Interviewer: What is the starting design, and how does it sit on its target?

Designer: The target is a nonstructural protein from an unclassified member of the Microviridae, a family of small DNA bacteriophages; the sequence may be one domain of it.

Target sequence: MIIVSIKDLVADSFFEPKISANEAAAKRDFKLITTQPSDSLLYQRAEDFQMWKLGTWDNRTGTITMEPKLLEQGVKNDLRKQN

The binder is a 94-residue helical minibinder.

Starting design: GLREEKRRLIEEARRRLLARAPEMVGKSAEEVRKILRVKALQRLWRLLDEGEREIFYELYYGFEDKVLAAVGSEAKIRRLIDDFARAMERELAS

Predicted starting complex, target first:
């Protein structure tokens, strides 16, 4: 399993880390939260967020191996109103 | 104290943003956003509690939107920076 976190580029800070089954799952979850319309900054300002792998988690030994890697850059959504 | 440190960081952010205001003229939105992310604001953010961070984002993104609309005018950008610093001090360091 892997340890992942969203980075806020404005704050230069990471969210509380989470466990993900793999990189593809983490990317899919990030894409869903950054593209599904909401009042969240993750949607409204998606271009200021990134999904990161921080490392691996071995639940048999309780071992963390650090391996920081950018997985996905947030992309600005089309917030265009119906004019 | 904490209030004084917040004021110092807001003033530092104002000075750094004013120094870079000429560089923002005619630049893309992406380039301007990178210039606006001065370290003093990131340090300020770390001193804020959760409620204050909500205010920080409201002020920051309101300021960013105005600057992006004004990228043809250094004078307007400089006024926006000063207004932003005053609002930040009023809302977060008083």
């Amino acid at each position: 399993m892997i340890i992942v976190s969203i980075k806020d580029l404005v704050a230069d800070s990471f969210f509380e880390p989470k466990i993900s089954a793999n990189e593809a799952a983490a990317k899919r979850d990030f894409k869903l939260i950054t593209t599904q319309p909401s009042d969240s900054l993750l949607y409204q300002r998606a271009e200021d967020f990134q999904m990161w792998k921080l490392g691996t988690w071995d639940n048999r030994t309780g071992t963390i191996t650090m391996e920081p890697k950018l997985l996905e850059q947030g992309v600005k959504n089309d917030l265009r109103k119906q004019n | 104290g904490l209030r004084e440190e917040k004021r110092r960081l807001i003033e530092e952010a104002r000075r750094r943003l004013l120094a870079r205001a000429p560089e923002m003229v005619g630049k893309s939105a992406e380039e301007v956003r990178k210039i606006l992310r001065v370290k003093a604001l990131q340090r300020l953010w770390r001193l804020l509690d959760e409620g204050e961070r909500e205010i920080f984002y409201e002020l920051y993104y309101g300021f960013e939107d105005k600057v992006l609309a004004a990228v043809g005018s250094e004078a307007k950008i400089r006024r926006l920076i000063d207004d932003f610093a005053r609002a930040m001090e009023r809302e977060l360091a008083s």

It covers a target strand and loop running from Asp8 to Ser13, plus Leu41 and a charged loop holding Arg45, Glu47 and Asp48. The binder's helix 3 brings Gln42, Trp45 and Arg46 to Ala11, Asp12 and Ser13. Helix 4 brings Tyr57, Tyr60 and Tyr61 to Asp8, Val10 and Leu41, with Glu64 and Asp65 beside Arg45. Arg33 and Arg37 face Glu47 and Asp48. The structures and the binding outcomes alike are computed by a prediction model, not measured in a lab.

Interviewer: The first design pairs R46I with D65E. What are those residues doing beforehand?

Designer: In helix 3, Arg46 hydrogen-bonds to the backbone of the target's Asp12. In helix 4, Asp65 forms a salt bridge with the target's Arg45. The pair is predicted to bind more weakly, so the working design stays as it is. Neither new side chain keeps a steady target contact. Isoleucine has no polar group to replace arginine's hydrogen bond, which probably contributes.

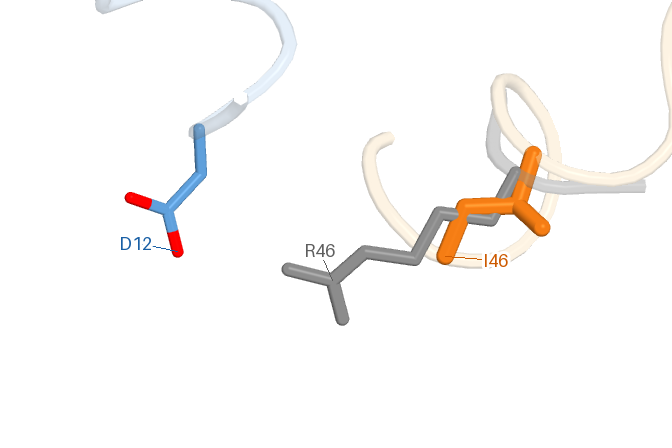
R46I beside the target's Asp12, with the old side chain in gray, the new one in orange and the target in blue. Here and below, any dashes link polar atoms that lie close in one sampled model; a bond that most other predictions lack is treated as absent in the text.

Interviewer: Next, R46Y with D65V. Does an aromatic residue do better at 46?

Designer: The same two contacts are at stake: the hydrogen bond at Asp12 and the salt bridge with Arg45. This design is predicted to bind much more weakly and is set aside. Tyr46 only grazes the target's Ala11, Asp12 and Ser13, while Val65 reaches nothing steadily. Tyr57 gains packing against Val10, but that doesn't rescue the prediction. Valine is uncharged, so it cannot pair with Arg45, a likely part of the loss.

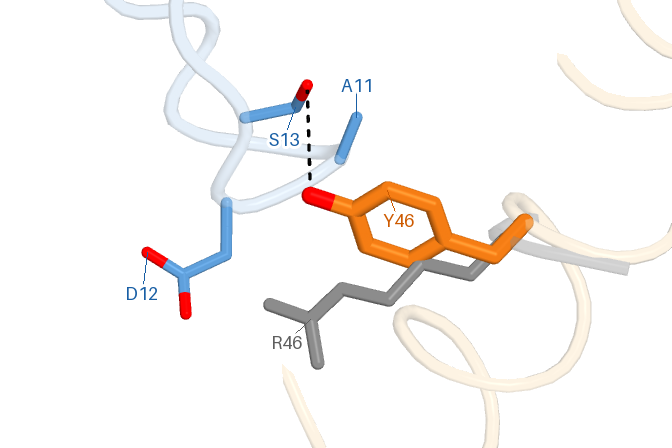
R46Y near the target's Ala11, Asp12 and Ser13.

Interviewer: Then Q42K comes together with Y61D. What do the originals touch?

Designer: Gln42, in helix 3, packs against the target's Ala11 and Asp12. Tyr61, in helix 4, packs on Val10, Leu41, Arg45 and Asp48, and hydrogen-bonds to Asp48. The edits are predicted to be strongly deleterious together, and the working design is unchanged. The model no longer places the binder with confidence, so no new contacts can be read. Asp61 would lose the aromatic ring and put a negative charge near Asp48, a plausible problem.

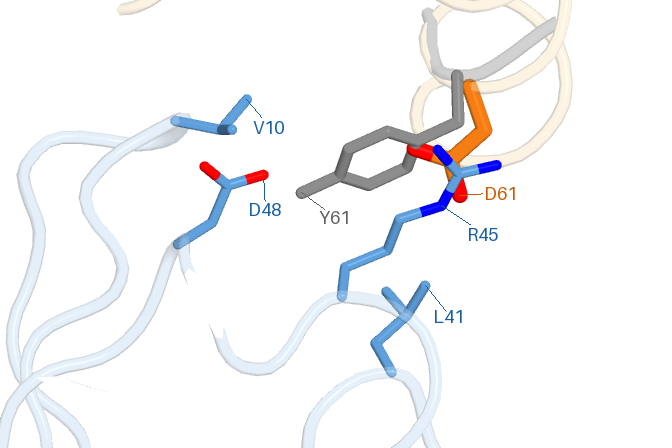
Y61D laid onto the earlier design's pose, with the target's Val10, Leu41, Arg45 and Asp48.

Interviewer: The next edits are M24I in helix 1 and D49S in a loop. Are these at the interface?

Designer: No, neither original residue has a steady target contact. The pair is predicted to be essentially neutral, and it isn't carried forward. The new residues make no steady contact either, which fits the small effect.

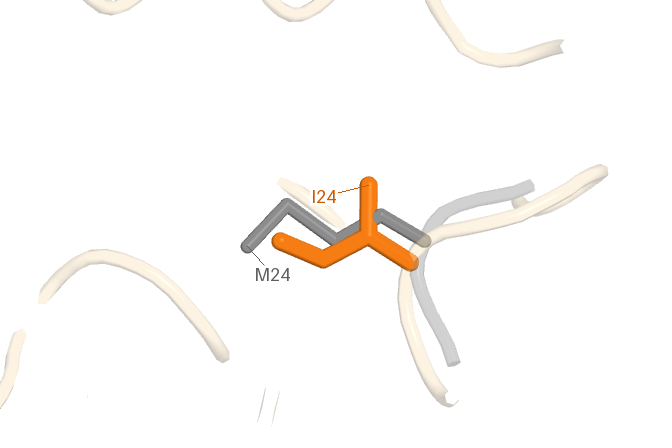
M24I in helix 1, with no target residue close enough to be drawn.

Interviewer: What about R37F with Y57H?

Designer: Arg37, in a loop, packs on the target's Leu9 and forms a salt bridge with Asp48. Tyr57 packs on Leu41 and hydrogen-bonds to Asp8. Together the edits are predicted to weaken binding greatly, so the working design holds. The binder's placement becomes uncertain. Phenylalanine carries no charge to offer Asp48, which may matter, though the two edits can't be separated.

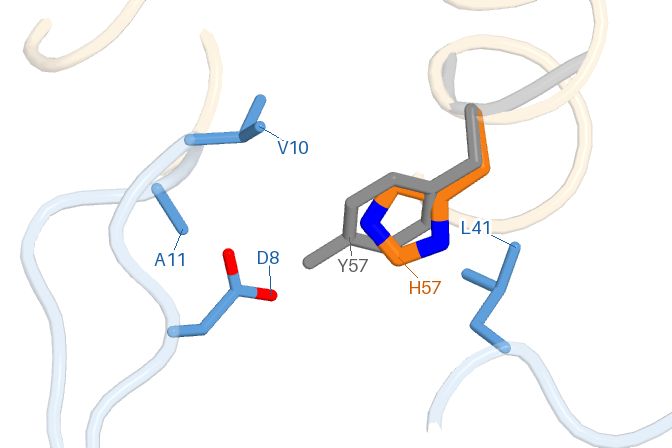
Y57H laid onto the earlier design's pose, near the target's Asp8, Val10, Ala11 and Leu41.

Interviewer: Now two helix 3 edits, Q42E and W45R. What would they replace?

Designer: They replace Gln42's packing on Ala11 and Asp12, and Trp45's packing on Ala11 and Ser13. The prediction is much weaker binding, and neither edit is kept. Again there is no dependable pose to interpret. Glu42 would bring a negative charge towards the target's Asp12, and that repulsion could be part of the cause.

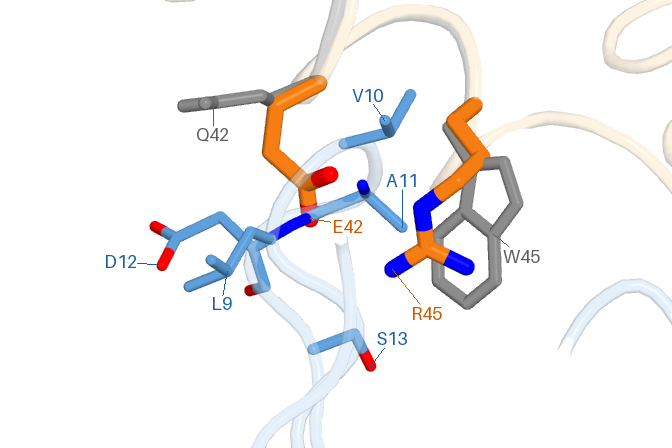
Q42E and W45R laid onto the earlier design's pose, with the target's Leu9 through Ser13.

Interviewer: Could a lysine serve at 57? The design is Y57K with D65H.

Designer: Tyr57 supplies both packing on Leu41 and a hydrogen bond to Asp8, while Asp65 holds Arg45. The change is predicted to be strongly deleterious, leaving the working design alone. The model finds no reliable placement. Lysine could attract Asp8 but lacks tyrosine's ring, so charge alone seems a poor substitute here.

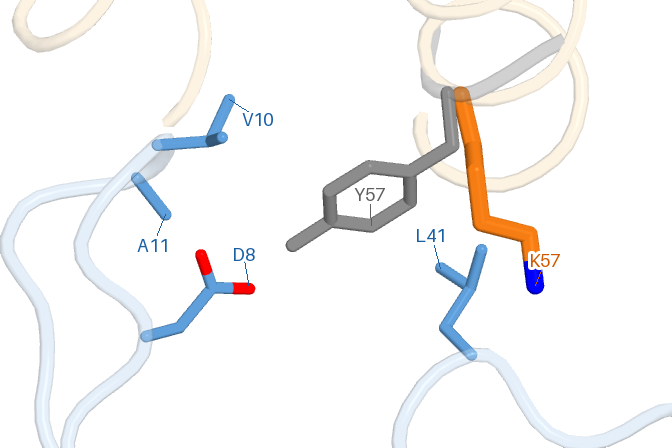
Y57K laid onto the earlier design's pose, near the target's Asp8, Val10, Ala11 and Leu41.

Interviewer: F56W and D65P come next, both in helix 4. What is there to gain or lose?

Designer: Phe56 just grazes the target's Val10, whereas Asp65 has its salt bridge with Arg45. This design is predicted to bind more tightly, so both edits enter the working design. Trp56 now packs on Val10, and Gln42 gains a hydrogen bond to that residue's backbone. Pro65 makes only marginal contact with Arg45, Tyr61 loses its packing on Val10, and Arg33 comes near the like-charged Arg45. Tryptophan's larger aromatic surface probably helps; the proline's own effect isn't isolated.

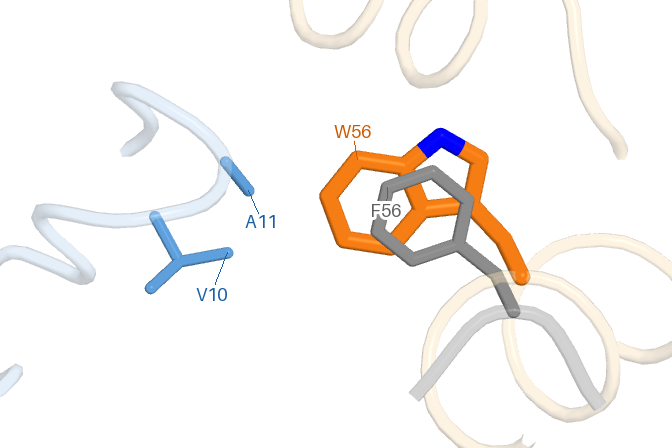
F56W near the target's Val10 and Ala11.

Interviewer: From that new working design, R33I is combined with R37E. What do the two arginines contribute?

Designer: Arg33, in helix 2, packs on the target's Glu47, though it also lies near Arg45. Arg37 packs on Leu9 and pairs with Asp48. Binding is predicted to be much weaker, and both arginines stay. No confident arrangement remains. Glu37 would face Asp48 with the same charge, a likely source of repulsion.

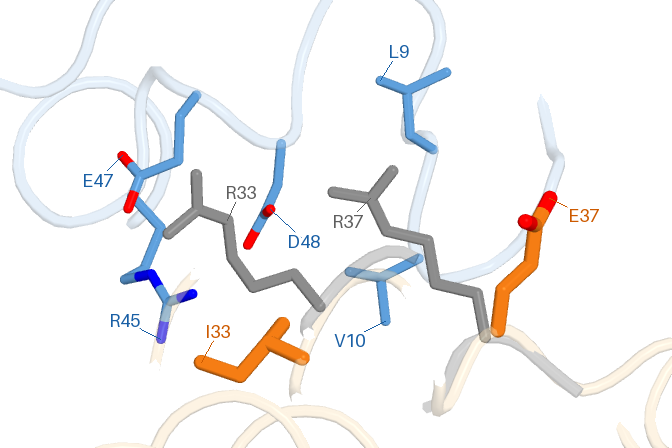
R33I and R37E laid onto the earlier design's pose, with the target's Leu9, Val10, Arg45, Glu47 and Asp48.

Interviewer: How does Q42F with Y57S fare?

Designer: Gln42 now hydrogen-bonds to Val10's backbone as well as packing on Ala11 and Asp12; Tyr57 still contacts Asp8 and Leu41. The pair is predicted to be strongly deleterious and goes no further. Its pose is unreliable. Phenylalanine cannot make glutamine's side-chain hydrogen bond, and serine is far smaller than tyrosine, so either edit could contribute.

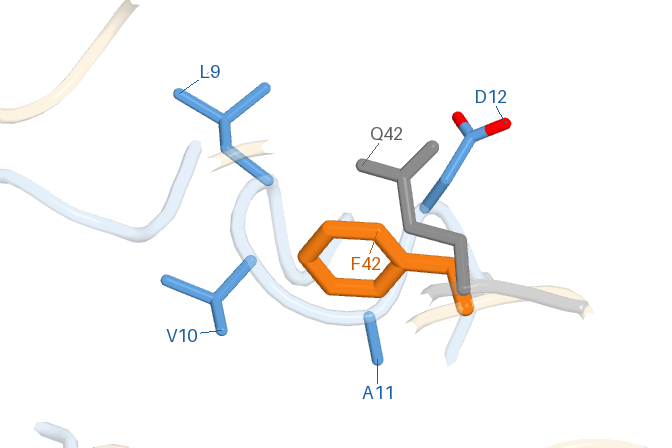
Q42F laid onto the earlier design's pose, with the target's Leu9, Val10, Ala11 and Asp12.

Interviewer: And Q42D together with E64L?

Designer: The same glutamine contacts are at risk, along with Glu64's salt bridge to the target's Arg45. The model predicts much weaker binding, so the working design remains. It gives no trustworthy contacts for Asp42 or Leu64. Aspartate is shorter than glutamine and would carry a negative charge near Asp12, a plausible handicap.

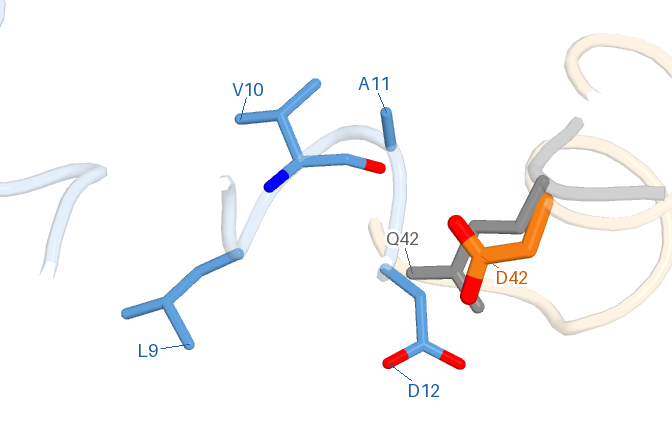
Q42D laid onto the earlier design's pose, with the target's Leu9, Val10, Ala11 and Asp12.

Interviewer: Q42R arrives with Y61F, which removes just a hydroxyl. Is that a gentle edit?

Designer: At this stage, Tyr61 packs on Leu41 and Arg45 and hydrogen-bonds to Asp48, while Gln42 keeps its contacts near Val10. Even so, the combination is predicted to bind far more weakly and is dropped. The pose is lost. Phe61 keeps the ring but not the group needed for the hydrogen bond, which may count, but Q42R changes at the same time.

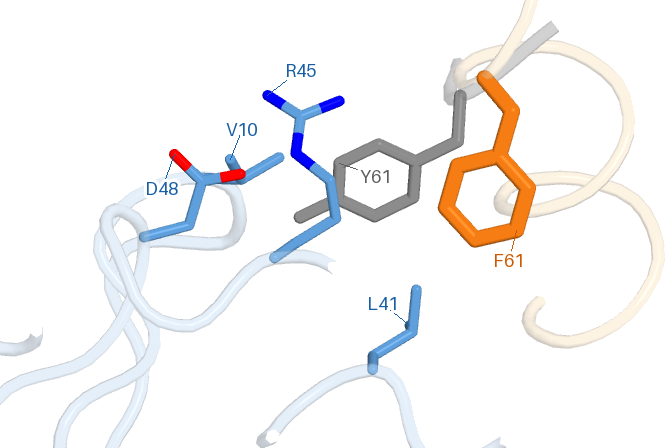
Y61F laid onto the earlier design's pose, with the target's Val10, Leu41, Arg45 and Asp48.

Interviewer: W45F is next, with P65D restoring the original aspartate. What should we watch?

Designer: Watch Trp45's packing on Ala11 and Ser13, and Pro65's slight contact with Arg45. The prediction is weaker binding, so neither edit is adopted. Asp65 does recover its salt bridge, and Tyr57 and Tyr61 pack on Val10. But Phe45 reaches Val10 and Ala11 rather than Ser13, Arg37 loses Leu9, and Gln42 loses its backbone hydrogen bond. Phenylalanine's smaller surface may cover this patch less well.

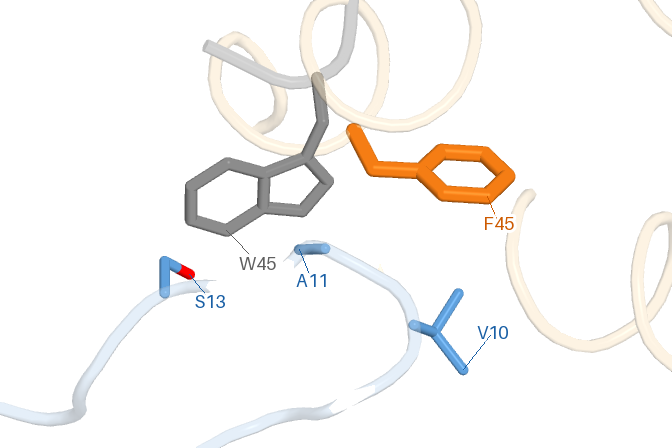
W45F near the target's Val10, Ala11 and Ser13.

Interviewer: What if position 37 becomes greasy, with R37L and P65K?

Designer: Arg37 provides packing on Leu9 and the salt bridge with Asp48; Pro65 offers little. This design is predicted to bind much more weakly, and the working design stands. Leu37 packs on Val10, while Lys65 has no steady contact. Trp45 gains packing on Phe15 and Arg46 a hydrogen bond to Ser13, yet these don't compensate. Leucine leaves Asp48 without arginine's positive charge, a probable cost.

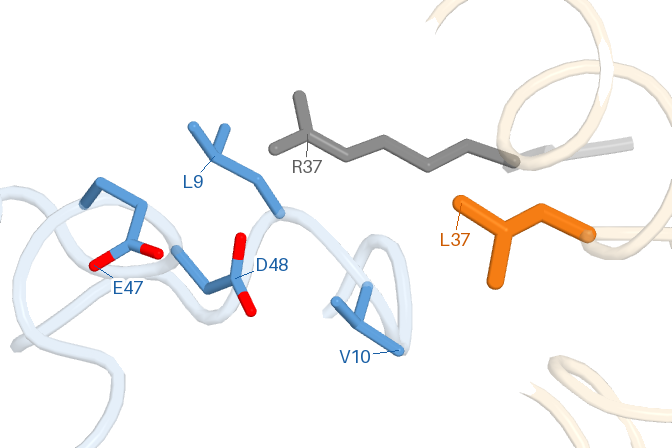
R37L near the target's Leu9, Val10, Glu47 and Asp48.

Interviewer: Two aromatic swaps follow, Y60F and Y61W. Does keeping the rings suffice?

Designer: Tyr60 packs on Val10, and Tyr61 packs on Leu41 and Arg45 while hydrogen-bonding to Asp48. The swaps are predicted to be strongly deleterious together, so both tyrosines remain. No confident pose is left to explain why. Tryptophan is bulkier and lacks tyrosine's hydroxyl, so Tyr61's role may not transfer.

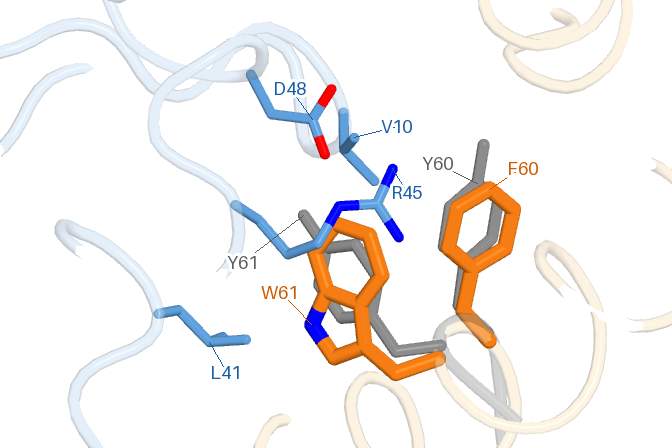
Y60F and Y61W laid onto the earlier design's pose, with the target's Val10, Leu41, Arg45 and Asp48.

Interviewer: E64R reverses a charge, while P65D again restores aspartate. What happens?

Designer: Glu64 starts with a salt bridge to Arg45, and Pro65 barely meets that residue. The pair is predicted to bind more tightly, and both edits join the working design. Arg64 pairs with Glu47 and Asp48 despite sitting near Arg45, which Asp65 now engages. Tyr61 regains packing on Val10, and Arg33 no longer crowds Arg45. Matching opposite charges is the likely benefit, shared between the two edits.

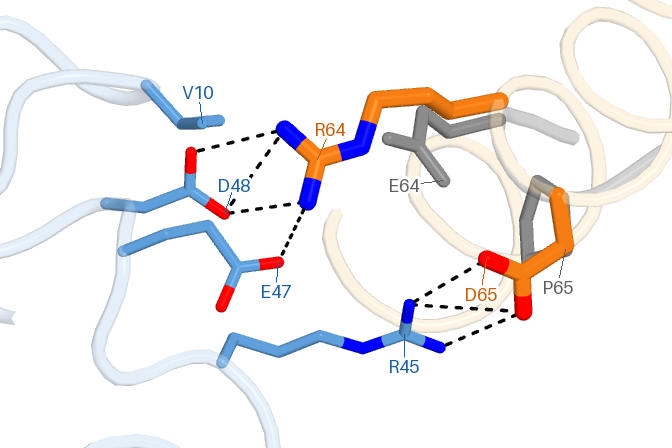
E64R and P65D near the target's Val10, Arg45, Glu47 and Asp48.

Interviewer: On that updated working design, what does R33Q with D65Y do?

Designer: Arg33 packs on Glu47, and Asp65 holds Arg45 through a salt bridge. The edits are predicted to weaken binding greatly and aren't kept. The model cannot settle the complex. Both replacements are uncharged, so losing charge pairing on this loop is a reasonable suspicion.

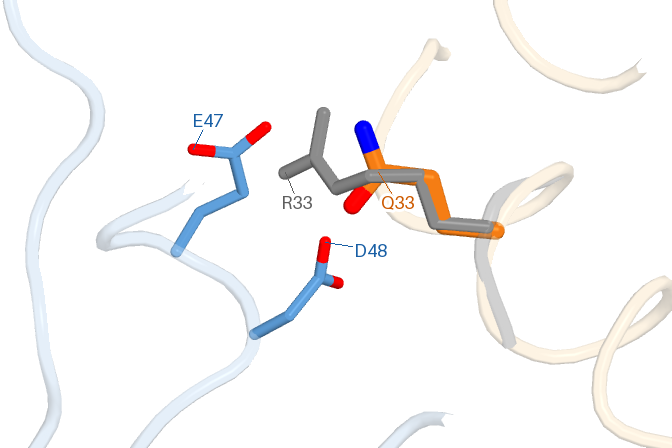
R33Q laid onto the earlier design's pose, with the target's Glu47 and Asp48.

Interviewer: Finally, R64N and D65N remove both charges but keep polar groups. Is that enough?

Designer: Arg64 has salt bridges with Glu47 and Asp48, and Asp65 has one with Arg45. The prediction is far weaker binding, so the working design is unchanged. Both asparagines hydrogen-bond to Arg45, but nothing from position 64 reaches the two acids any longer. Neutral polar groups appear to be a poor replacement for the charge pairs.

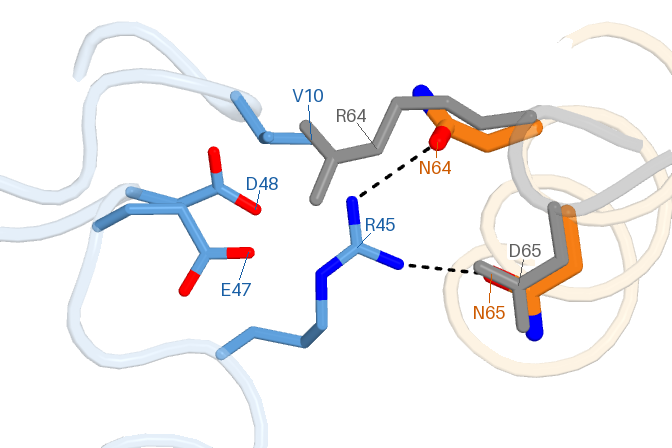
R64N and D65N near the target's Val10, Arg45, Glu47 and Asp48.

Interviewer: Which design finishes as the overall best?

Designer: It is the one made by E64R and P65D on top of F56W. With Asp65 restored, it differs from the start only by Trp56 and Arg64, and it is predicted to bind much more tightly than the start.

Final design: GLREEKRRLIEEARRRLLARAPEMVGKSAEEVRKILRVKALQRLWRLLDEGEREIWYELYYGFRDKVLAAVGSEAKIRRLIDDFARAMERELAS

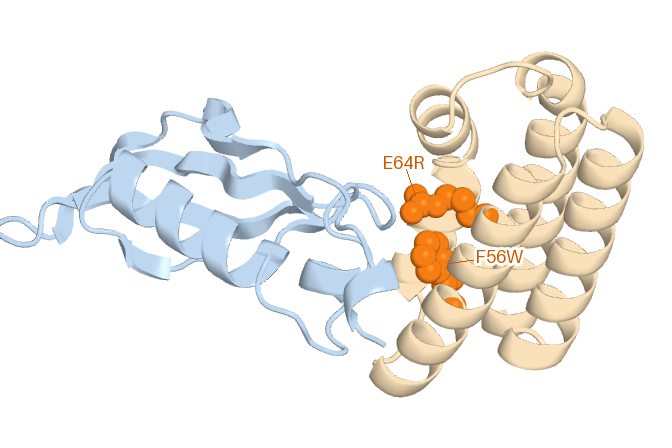
The whole final complex, with the target in pale blue, the binder in pale orange and the side chains that differ from the start as orange spheres.

Interviewer: So what does this target want from a binder?

Designer: The predictions favor aromatic residues over the Val10 and Leu41 surface: tryptophan at 56, and tyrosines at 57, 60 and 61. At 57 and 61, a ring with a hydroxyl looks best, since every replacement tried accompanies a large predicted loss. They also favor tryptophan at 45, over Ala11 and Ser13.

Position 42 favors glutamine, neutral and polar; acidic, basic and aromatic replacements all appear in much weaker designs. Arginine is favored at 46, by Asp12.

Around the charged loop, arginines at 33, 37 and 64 suit Glu47 and Asp48, while aspartate at 65 suits Arg45. Glutamate at 65 loses that contact, so charge alone may not be enough. Proline there is tolerated in one improved design, so aspartate isn't strictly essential.

What to avoid, on these predictions, is stripping charge from the residues facing that loop, or putting acids beside Asp12 or Asp48. Almost all these edits come in pairs, so each position's own share remains uncertain.